# Interface edits in a minibinder against a Companilactobacillus minor capsid protein

Target sequence (the minor capsid protein, or possibly one domain of it): MINLISPQRDMVTSAIKTIETIADDIPIFDSSESDSNGYPQIIISTGSTGDSQRAKNEQRSSYTLYVDYFDTVDNDHGLMMDTCFSIREYLKYLRLSSYNCSSVAFNQVEVIDNSTDQSLRHVTITMDYNITEKSFI

Starting design, a 68-residue minibinder: MSLSQRANQLIRQIKADPSEEQLPAVAELRRLAVILERSDDLYDQKMARATRKAIRNYAAARALGLHN

The two are predicted to dock like this:
């Protein structure tokens, strides 16, 4: 039986595998996992879904992948930035297991979070993809 | 320093210089991996995976002679 995996699950699973090859010293979580107090850490999640185009046997949809990288401000910022750069560059060519995927855009934002007793650097990488889904009617 | 923070520190150390001088660090990492994988903290469990991966990568680098 062909197992129908959602594009979002395929994206998260495939992104985690890709990022594990780059940031092999950092725990990686998906959004279904409980929060942890440990740093550094990376969280992978997906955003909105939009139906953008329908062809004869295909549907093309837009999906957003979020990579949130957290670390304490006293850790090596240069290494964090190099790691984020590598993550972003590899995710441009993300390959999914069950779908055709092409990168459309990316964005990267860094903030310093002083809202707790430990100051954190928080980088968010946002990747936008078009994913081709087959229509079976 | 937590055990996970110690592991992270040692992983970075052996990645930066995969020479034979790191054998004591690798031995400590092997012990940390056993402890961390049995923790009820999800961060610790994931750090144990990272630790084992780092040990494998160190062994591969040593085998290829990439320590110069």
């Amino acid at each position: 039986m062909i197992n129908l995996i959602s594009p979002q699950r395929d994206m998260v699973t495939s992104a985690i595998k890709t990022i594990e090859t780059i940031a092999d010293d950092i725990p990686i979580f998906d959004s279904s996992e409980s929060d942890s107090n440990g740093y550094p850490q990376i969280i992978i999640s997906t955003g909105s879904t939009g139906d953008s185009q329908r062809a004869k046997n295909e549907q093309r949809s837009s999906y957003t992948l979020y990579v949130d990288y957290f670390d304490t401000v006293d850790n090596d910022h240069g290494l964090m930035m190099d790691t984020c750069f590598s993550i972003r560059e590899y995710l441009k060519y993300l390959r999914l297991s069950s779908y055709n995927c092409s990168s459309v855009a990316f964005n990267q934002v860094e903030v310093i979070d002083n809202s707790t007793d430990q100051s954190l650097r928080h980088v968010t990488i946002t990747m936008d993809y078009n994913i081709t889904e087959k229509s079976f009617i | 320093m937590s055990l996970s923070q110690r592991a992270n520190q040692l992983i970075r150390q052996i990645k930066a210089d995969p020479s034979e001088e790191q054998l004591p660090a690798v031995a400590e990492l092997r012990r940390l991996a056993v402890i961390l994988e049995r923790s009820d903290d999800l961060y610790d469990q994931k750090m144990a995976r990272a630790t084992r991966k780092a040990i494998r990568n160190y062994a591969a680098a040593r085998a290829l002679g990439l320590h110069n």

The site centers on a target loop in which acidic Asp24 and Asp25 lead through Ile26 and Pro27 into a strand bearing Ile28 and Phe29. Nearby lie the target's Glu20, Glu33, a loop stretch from Gly38 to Pro40, and Leu79 on a helix. Binder helix 1 mainly faces the two aspartates, while helix 3 extends from the acidic loop across Pro27 and Phe29.

All structures and binding effects described here are computed, and experiments might show something different.

## Helix 3 at target Pro27

The first variant carries Met47Tyr, replacing a binder methionine that rests against target Pro27. It ranks lower than the starting design. No reliable bound arrangement emerges, so one can only infer that a rigid aromatic ring fits this space less well than flexible methionine.

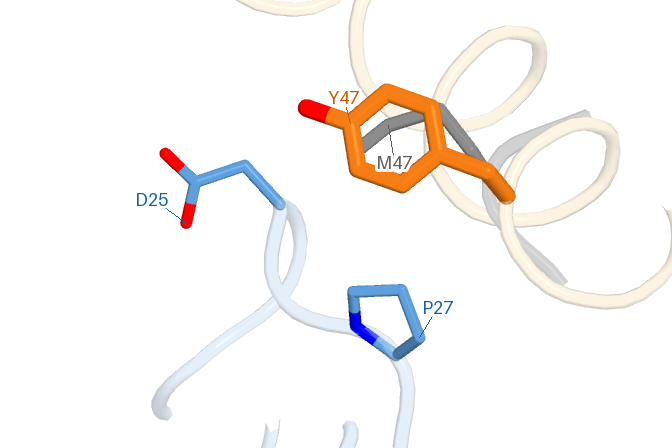
Met47Tyr near target Asp25 and Pro27, with the old side chain in gray, the new one in orange and target residues in blue. Each close-up shows one of several predicted models, with close polar atoms joined by dashes; some don't hold up in repeat predictions, and the text doesn't count them.

## Helix 1 at target Asp25

Ile11Ala/Arg12Lys alters neighboring binder residues: Ile11 lies against target Asp25, and Arg12 forms a salt bridge with that aspartate while touching target Leu79. The ranking is essentially unchanged, and the starting design is retained. Ala11 still meets Asp25, and Lys12 touches Asp25 and Leu79 without the salt bridge. Elsewhere, binder Lys15 gains a hydrogen bond to the backbone of target Ile22, while Lys46 and Lys53 lose theirs to target Ile28 and Glu20. Keeping a long, positive side chain at position 12 may be what makes the pair tolerable.

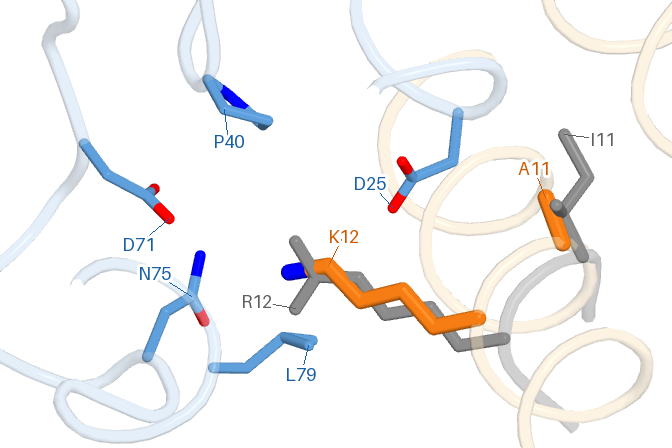
Ile11Ala/Arg12Lys, with target residues including Asp25, Pro40 and Leu79.

Ile11Met/Arg12Ala changes the same partners of target Asp25 and Leu79. The predicted effect is negative. The binder cannot be placed with confidence, perhaps because alanine has neither the charge nor the reach of arginine, although the methionine could also contribute.

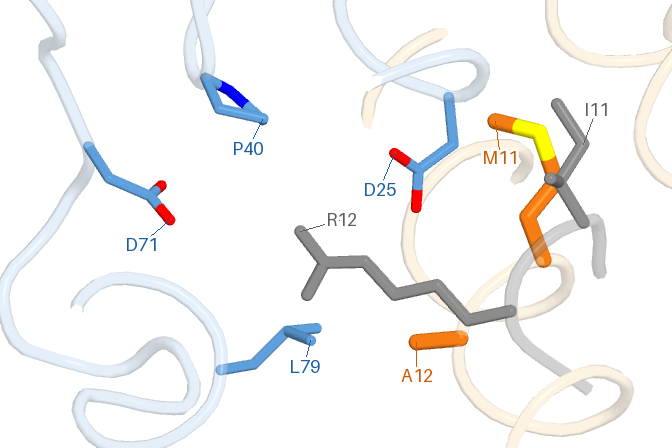
Ile11Met/Arg12Ala beside target Asp25, Pro40, Asp71 and Leu79.

Arg12Ala alone removes the side chain that bridges to target Asp25 and leaves binder Ile11 intact. This edit is predicted to diminish binding, again without a dependable model of the complex. Truncating residue 12 is therefore enough to lower the ranking. Together with the lysine variant, this suggests that length and positive charge are useful here.

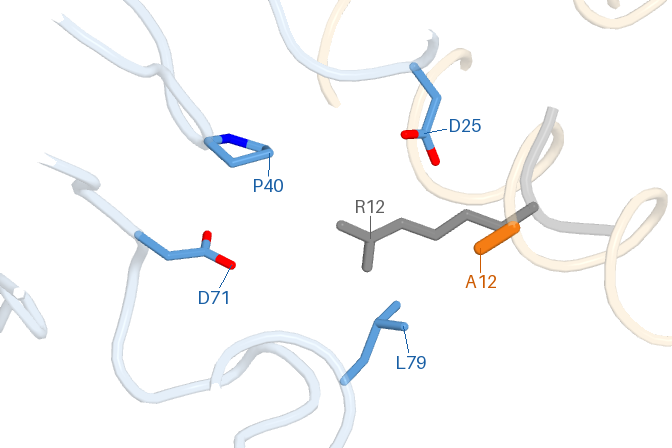
Arg12Ala on its own, shown with target Asp25, Pro40, Asp71 and Leu79.

## Helix 3 along the strand and flanking loops

Lys46Tyr/Lys53Thr replaces two binder lysines. Lys46 lies along target Pro27, Ile28 and Phe29, hydrogen-bonds to the Ile28 backbone and pairs with Glu33; Lys53 touches target Asp24 and bonds to the Glu20 backbone. The variant is expected to be a weaker binder, and its position on the target is uncertain. Losing positive charge against an acidic surface is a plausible cause, but the two edits cannot be separated.

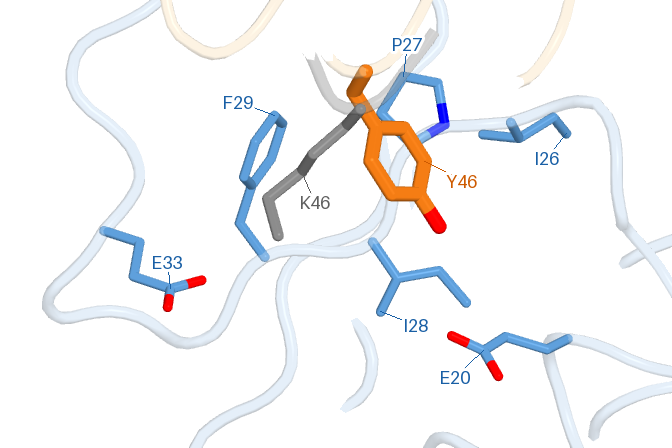
The Lys46Tyr edit among target Glu20, Pro27, Ile28, Phe29 and Glu33.

In Tyr43Leu, the outgoing binder tyrosine nestles among target Pro27, Phe29, Gly38, Tyr39 and Pro40, and hydrogen-bonds to the backbone of Tyr39 and Pro40. The edit is predicted to be damaging, so the starting design remains the best design so far. The model offers no trustworthy contacts for Leu43. Leucine is hydrophobic but shorter and has no hydroxyl, so it probably cannot both cover this patch and engage the loop backbone.

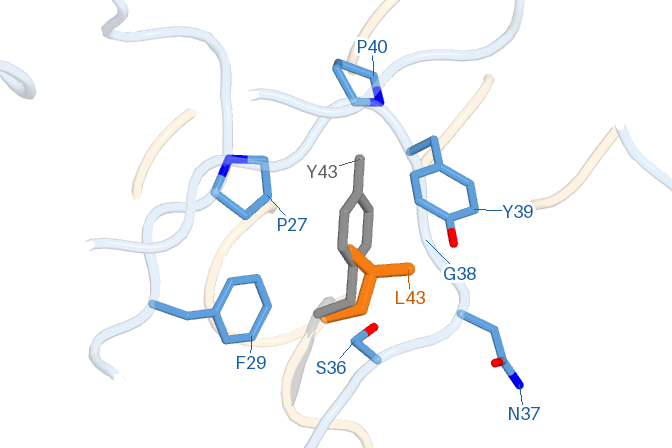
Tyr43Leu overlaid on the earlier design's pose, near target Pro27, Phe29, Tyr39 and Pro40.

## Helix 1 between target Asp25 and Pro40

Asn8His exchanges a binder asparagine that hydrogen-bonds to the backbone of target Asp25. The variant ranks higher and becomes the best design so far. His8 also hydrogen-bonds to Asp25, and it now lies against both that residue and target Pro40. The imidazole ring likely helps by adding a flat contact surface while preserving a polar interaction.

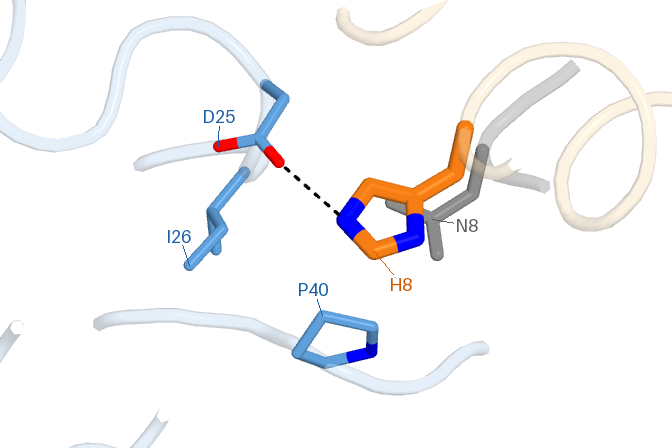
Asn8His with target Asp25, Ile26 and Pro40.

## The strand edge and the acidic loop

With His8 in place, Lys46Arg substitutes the binder lysine that spans target Pro27 to Phe29 and reaches Glu33. Binding is predicted to diminish, and lysine stays. Arg46 keeps the Glu33 salt bridge, the Ile28 backbone hydrogen bond and the contacts with Pro27 and Phe29, but no longer fits closely against Ile28. Charge alone thus seems insufficient, and the slimmer lysine may suit the strand better than a broad guanidinium group.

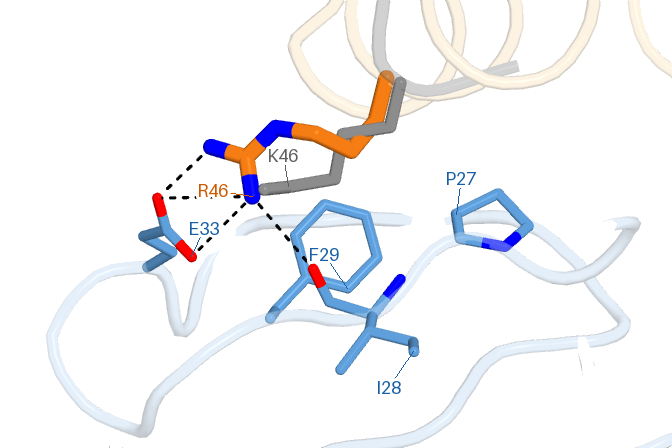
Lys46Arg alongside target Pro27, Ile28, Phe29 and Glu33.

Lys15His/Tyr43Trp affects both contacting helices. Binder Lys15 forms a salt bridge with target Asp24, while Tyr43 occupies the patch between target Phe29 and Pro40. The variant ranks far lower and has no well-defined binding mode. Histidine is mostly uncharged at neutral pH, and tryptophan is bulkier than tyrosine and lacks its hydroxyl, so either edit or both could be responsible.

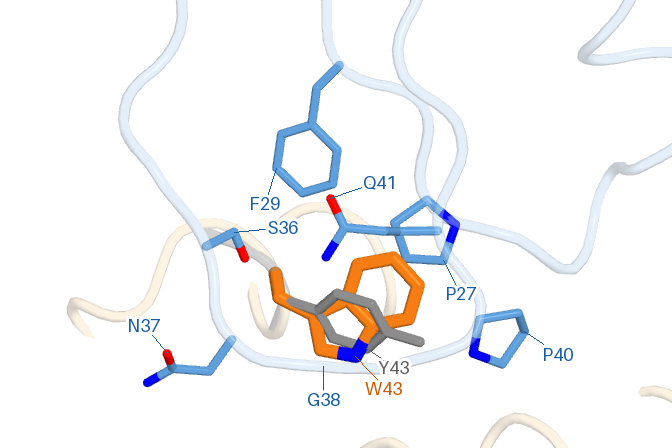
The Tyr43Trp edit superimposed on the earlier design's pose, with target Pro27, Phe29, Pro40 and Gln41.

Ile11Arg puts a long, charged side chain in place of the binder isoleucine next to target Asp25. The predicted effect is strongly negative. There is no reliable complex to explain why, but arginine may crowd a helix face that already carries Arg12 and Lys15. An acidic target evidently does not reward positive charge at every position.

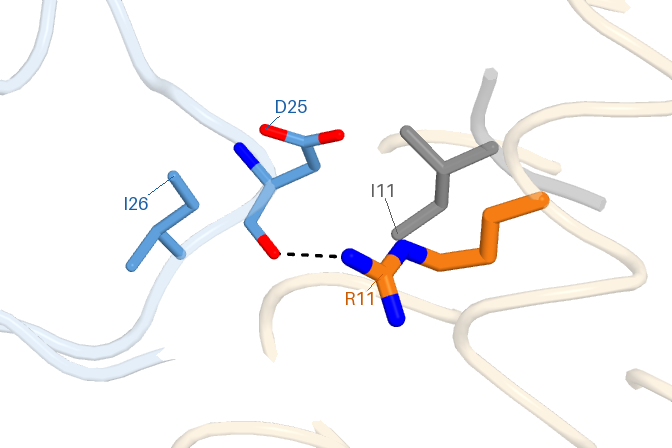
Ile11Arg next to target Asp25 and Ile26.

Lys15Glu reverses the charge of the binder residue paired with target Asp24. This variant is expected to be a much weaker binder, leaving the Asn8His design as the best design so far. Its placement is unresolved, though repulsion between the glutamate and target Asp24 and Asp25 is a likely cause.

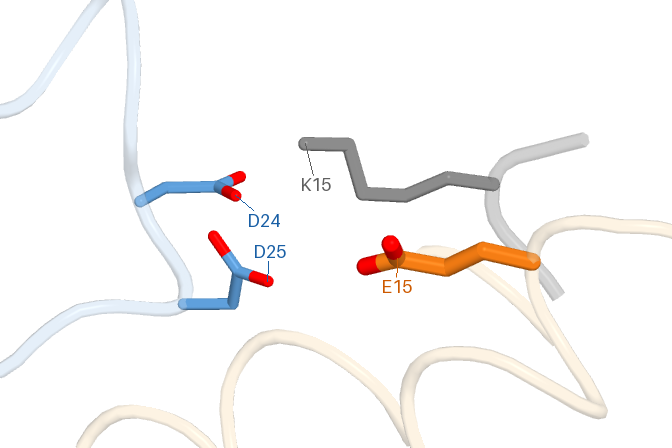
Lys15Glu opposite target Asp24 and Asp25.

Lys15Tyr/Gln22Asn replaces the same salt-bridging lysine, along with a binder loop glutamine that makes no lasting contact with the target. The pair is predicted to be advantageous, and both edits are carried forward. Tyr15 lies against target Asp24 and hydrogen-bonds to it, binder Lys53 gains a salt bridge to that aspartate, and Asn22 stays out of the interface. The new interactions may compensate for the lost Lys15 bridge, but an indirect benefit from the loop edit is also possible.

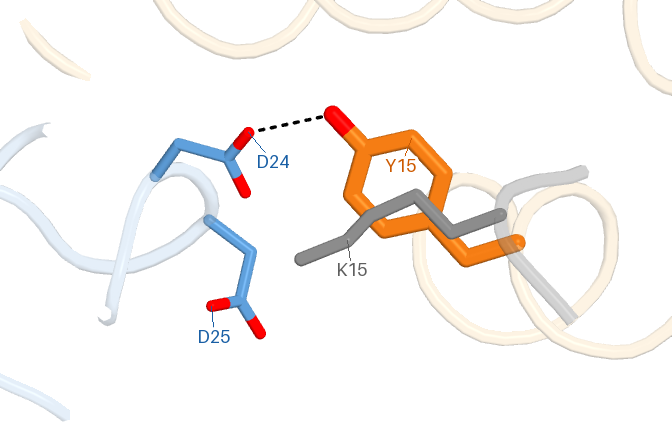
The Lys15Tyr edit with target Asp24 and Asp25.

## Helix 3 over the hydrophobic patch

Tyr43Glu/Lys46Arg changes two binder residues that cover target Pro27 and Phe29 and hydrogen-bond to the target backbone. At this stage Tyr43 also reaches target Gln41, and Lys46 still pairs with Glu33. The combination is predicted to be severely damaging and is not kept. The binder shifts to a different pose, in which neither new residue holds a consistent contact. Because Lys46Arg alone preserves most of its contacts in an earlier design, the likelier cause is the glutamate, which brings negative charge to a largely nonpolar patch.

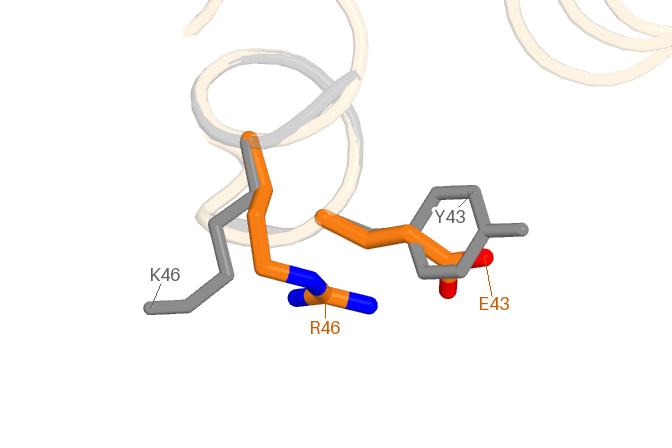
Tyr43Glu/Lys46Arg with the old binder overlaid on the new pose, where no target residue is near enough to be drawn.

Leu23Glu/Ala50Ile combines an edit in binder helix 2, where Leu23 has no regular target partner, with one in helix 3, where Ala50 touches target Asp25. It is predicted to boost binding and becomes the best design so far. Ile50 extends across target Asp25, Ile26 and Pro27, Glu23 remains outside the interface, and binder Lys53 loses its contact and salt bridge with target Asp24. The branched side chain plausibly fills space that alanine leaves empty, although a contribution from Glu23 cannot be excluded.

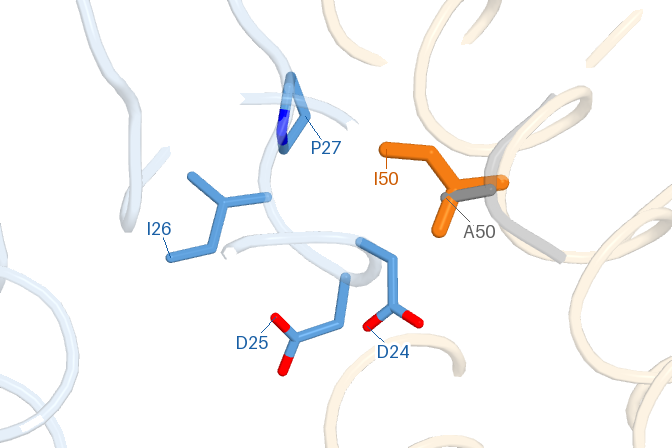
The Ala50Ile edit by target Asp24, Asp25, Ile26 and Pro27.

## The two ends of the interface

Ile11Asn/Leu42Trp replaces binder Ile11, which now only grazes target Asp25, and Leu42, which sits against target Phe29 and Glu33. The variant ranks much lower than the best design so far and is dropped. No convincing bound structure is obtained. Tryptophan may be too large for its site, or asparagine, a poor helix former, may unsettle helix 1.

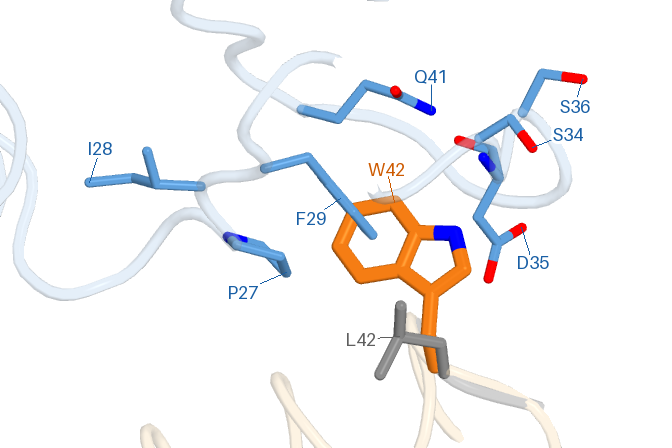
The Leu42Trp edit placed on the earlier design's pose, with target residues including Pro27, Phe29, Ser36 and Gln41.

Tyr15Lys restores the original binder lysine in place of a tyrosine that, by this stage, touches target Asp24 without a hydrogen bond. The predicted effect is positive, and the edit is kept. Lys15 forms salt bridges with both Asp24 and Asp25, while binder His8 gives up a hydrogen bond to Asp25, though it is still modelled bonding to that residue's backbone. Pairing with both aspartates probably outweighs the tyrosine contact. The earlier gain from Lys15Tyr/Gln22Asn may therefore come from Asn22, or the preference at position 15 may have shifted with Leu23Glu/Ala50Ile.

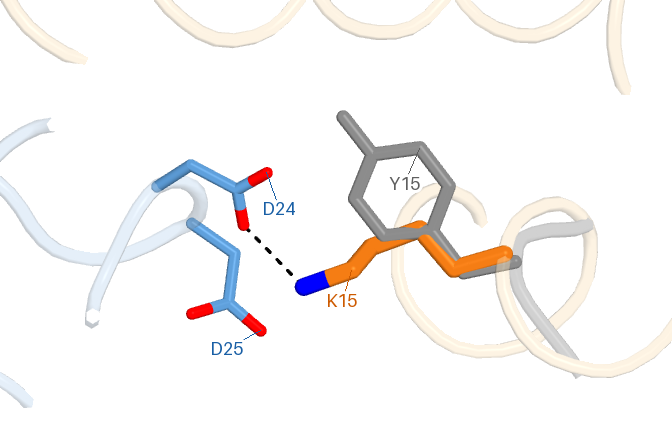
Tyr15Lys facing target Asp24 and Asp25.

## The complete interface

The best design overall carries Asn8His/Gln22Asn/Leu23Glu/Ala50Ile. It ranks far higher than the starting design, and its interface is predicted with confidence.

Final sequence: MSLSQRAHQLIRQIKADPSEENEPAVAELRRLAVILERSDDLYDQKMARITRKAIRNYAAARALGLHN

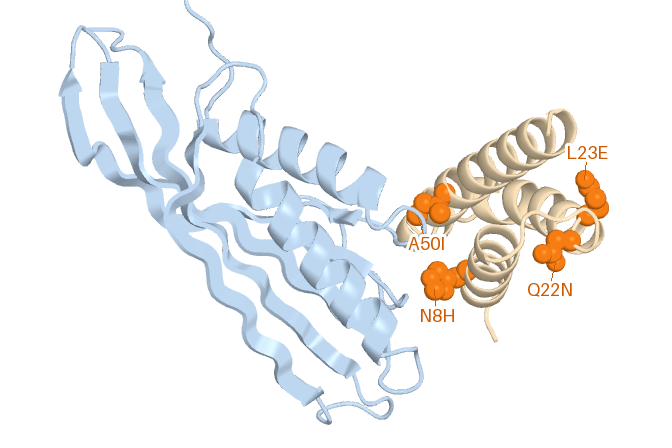
The final complex, with the target in pale blue, the binder in pale orange and side chains that differ from the start as orange spheres.

On helix 1, the predictions favor long, positive side chains at binder positions 12 and 15, facing target Asp24 and Asp25, although tyrosine at 15 serves well in one setting. At position 8 they prefer histidine, which combines hydrogen bonding with ring contact to target Pro40.

On helix 3, they favor covering the target's Pro27 and Phe29 while bonding to nearby backbone. Binder Tyr43 and Lys46 do both, and every variant that replaces either ranks lower. Nonpolar, nonaromatic Leu42, Met47 and Ile50 complete this surface, though the evidence at 42 and 50 comes only from paired edits. Binder Arg49, Lys53 and Asn57 contact the target at the start but are absent from the final interface.

The predictions argue against an acid at position 15, alanine at 12, arginine at 11 or 46, leucine at 43 and tyrosine at 47. Paired edits also caution against glutamate at 43 and tryptophan at 42 or 43. Overall, the modelled preference is for precisely placed positive charge around a closely fitting hydrophobic patch, anchored by hydrogen bonds to the target backbone.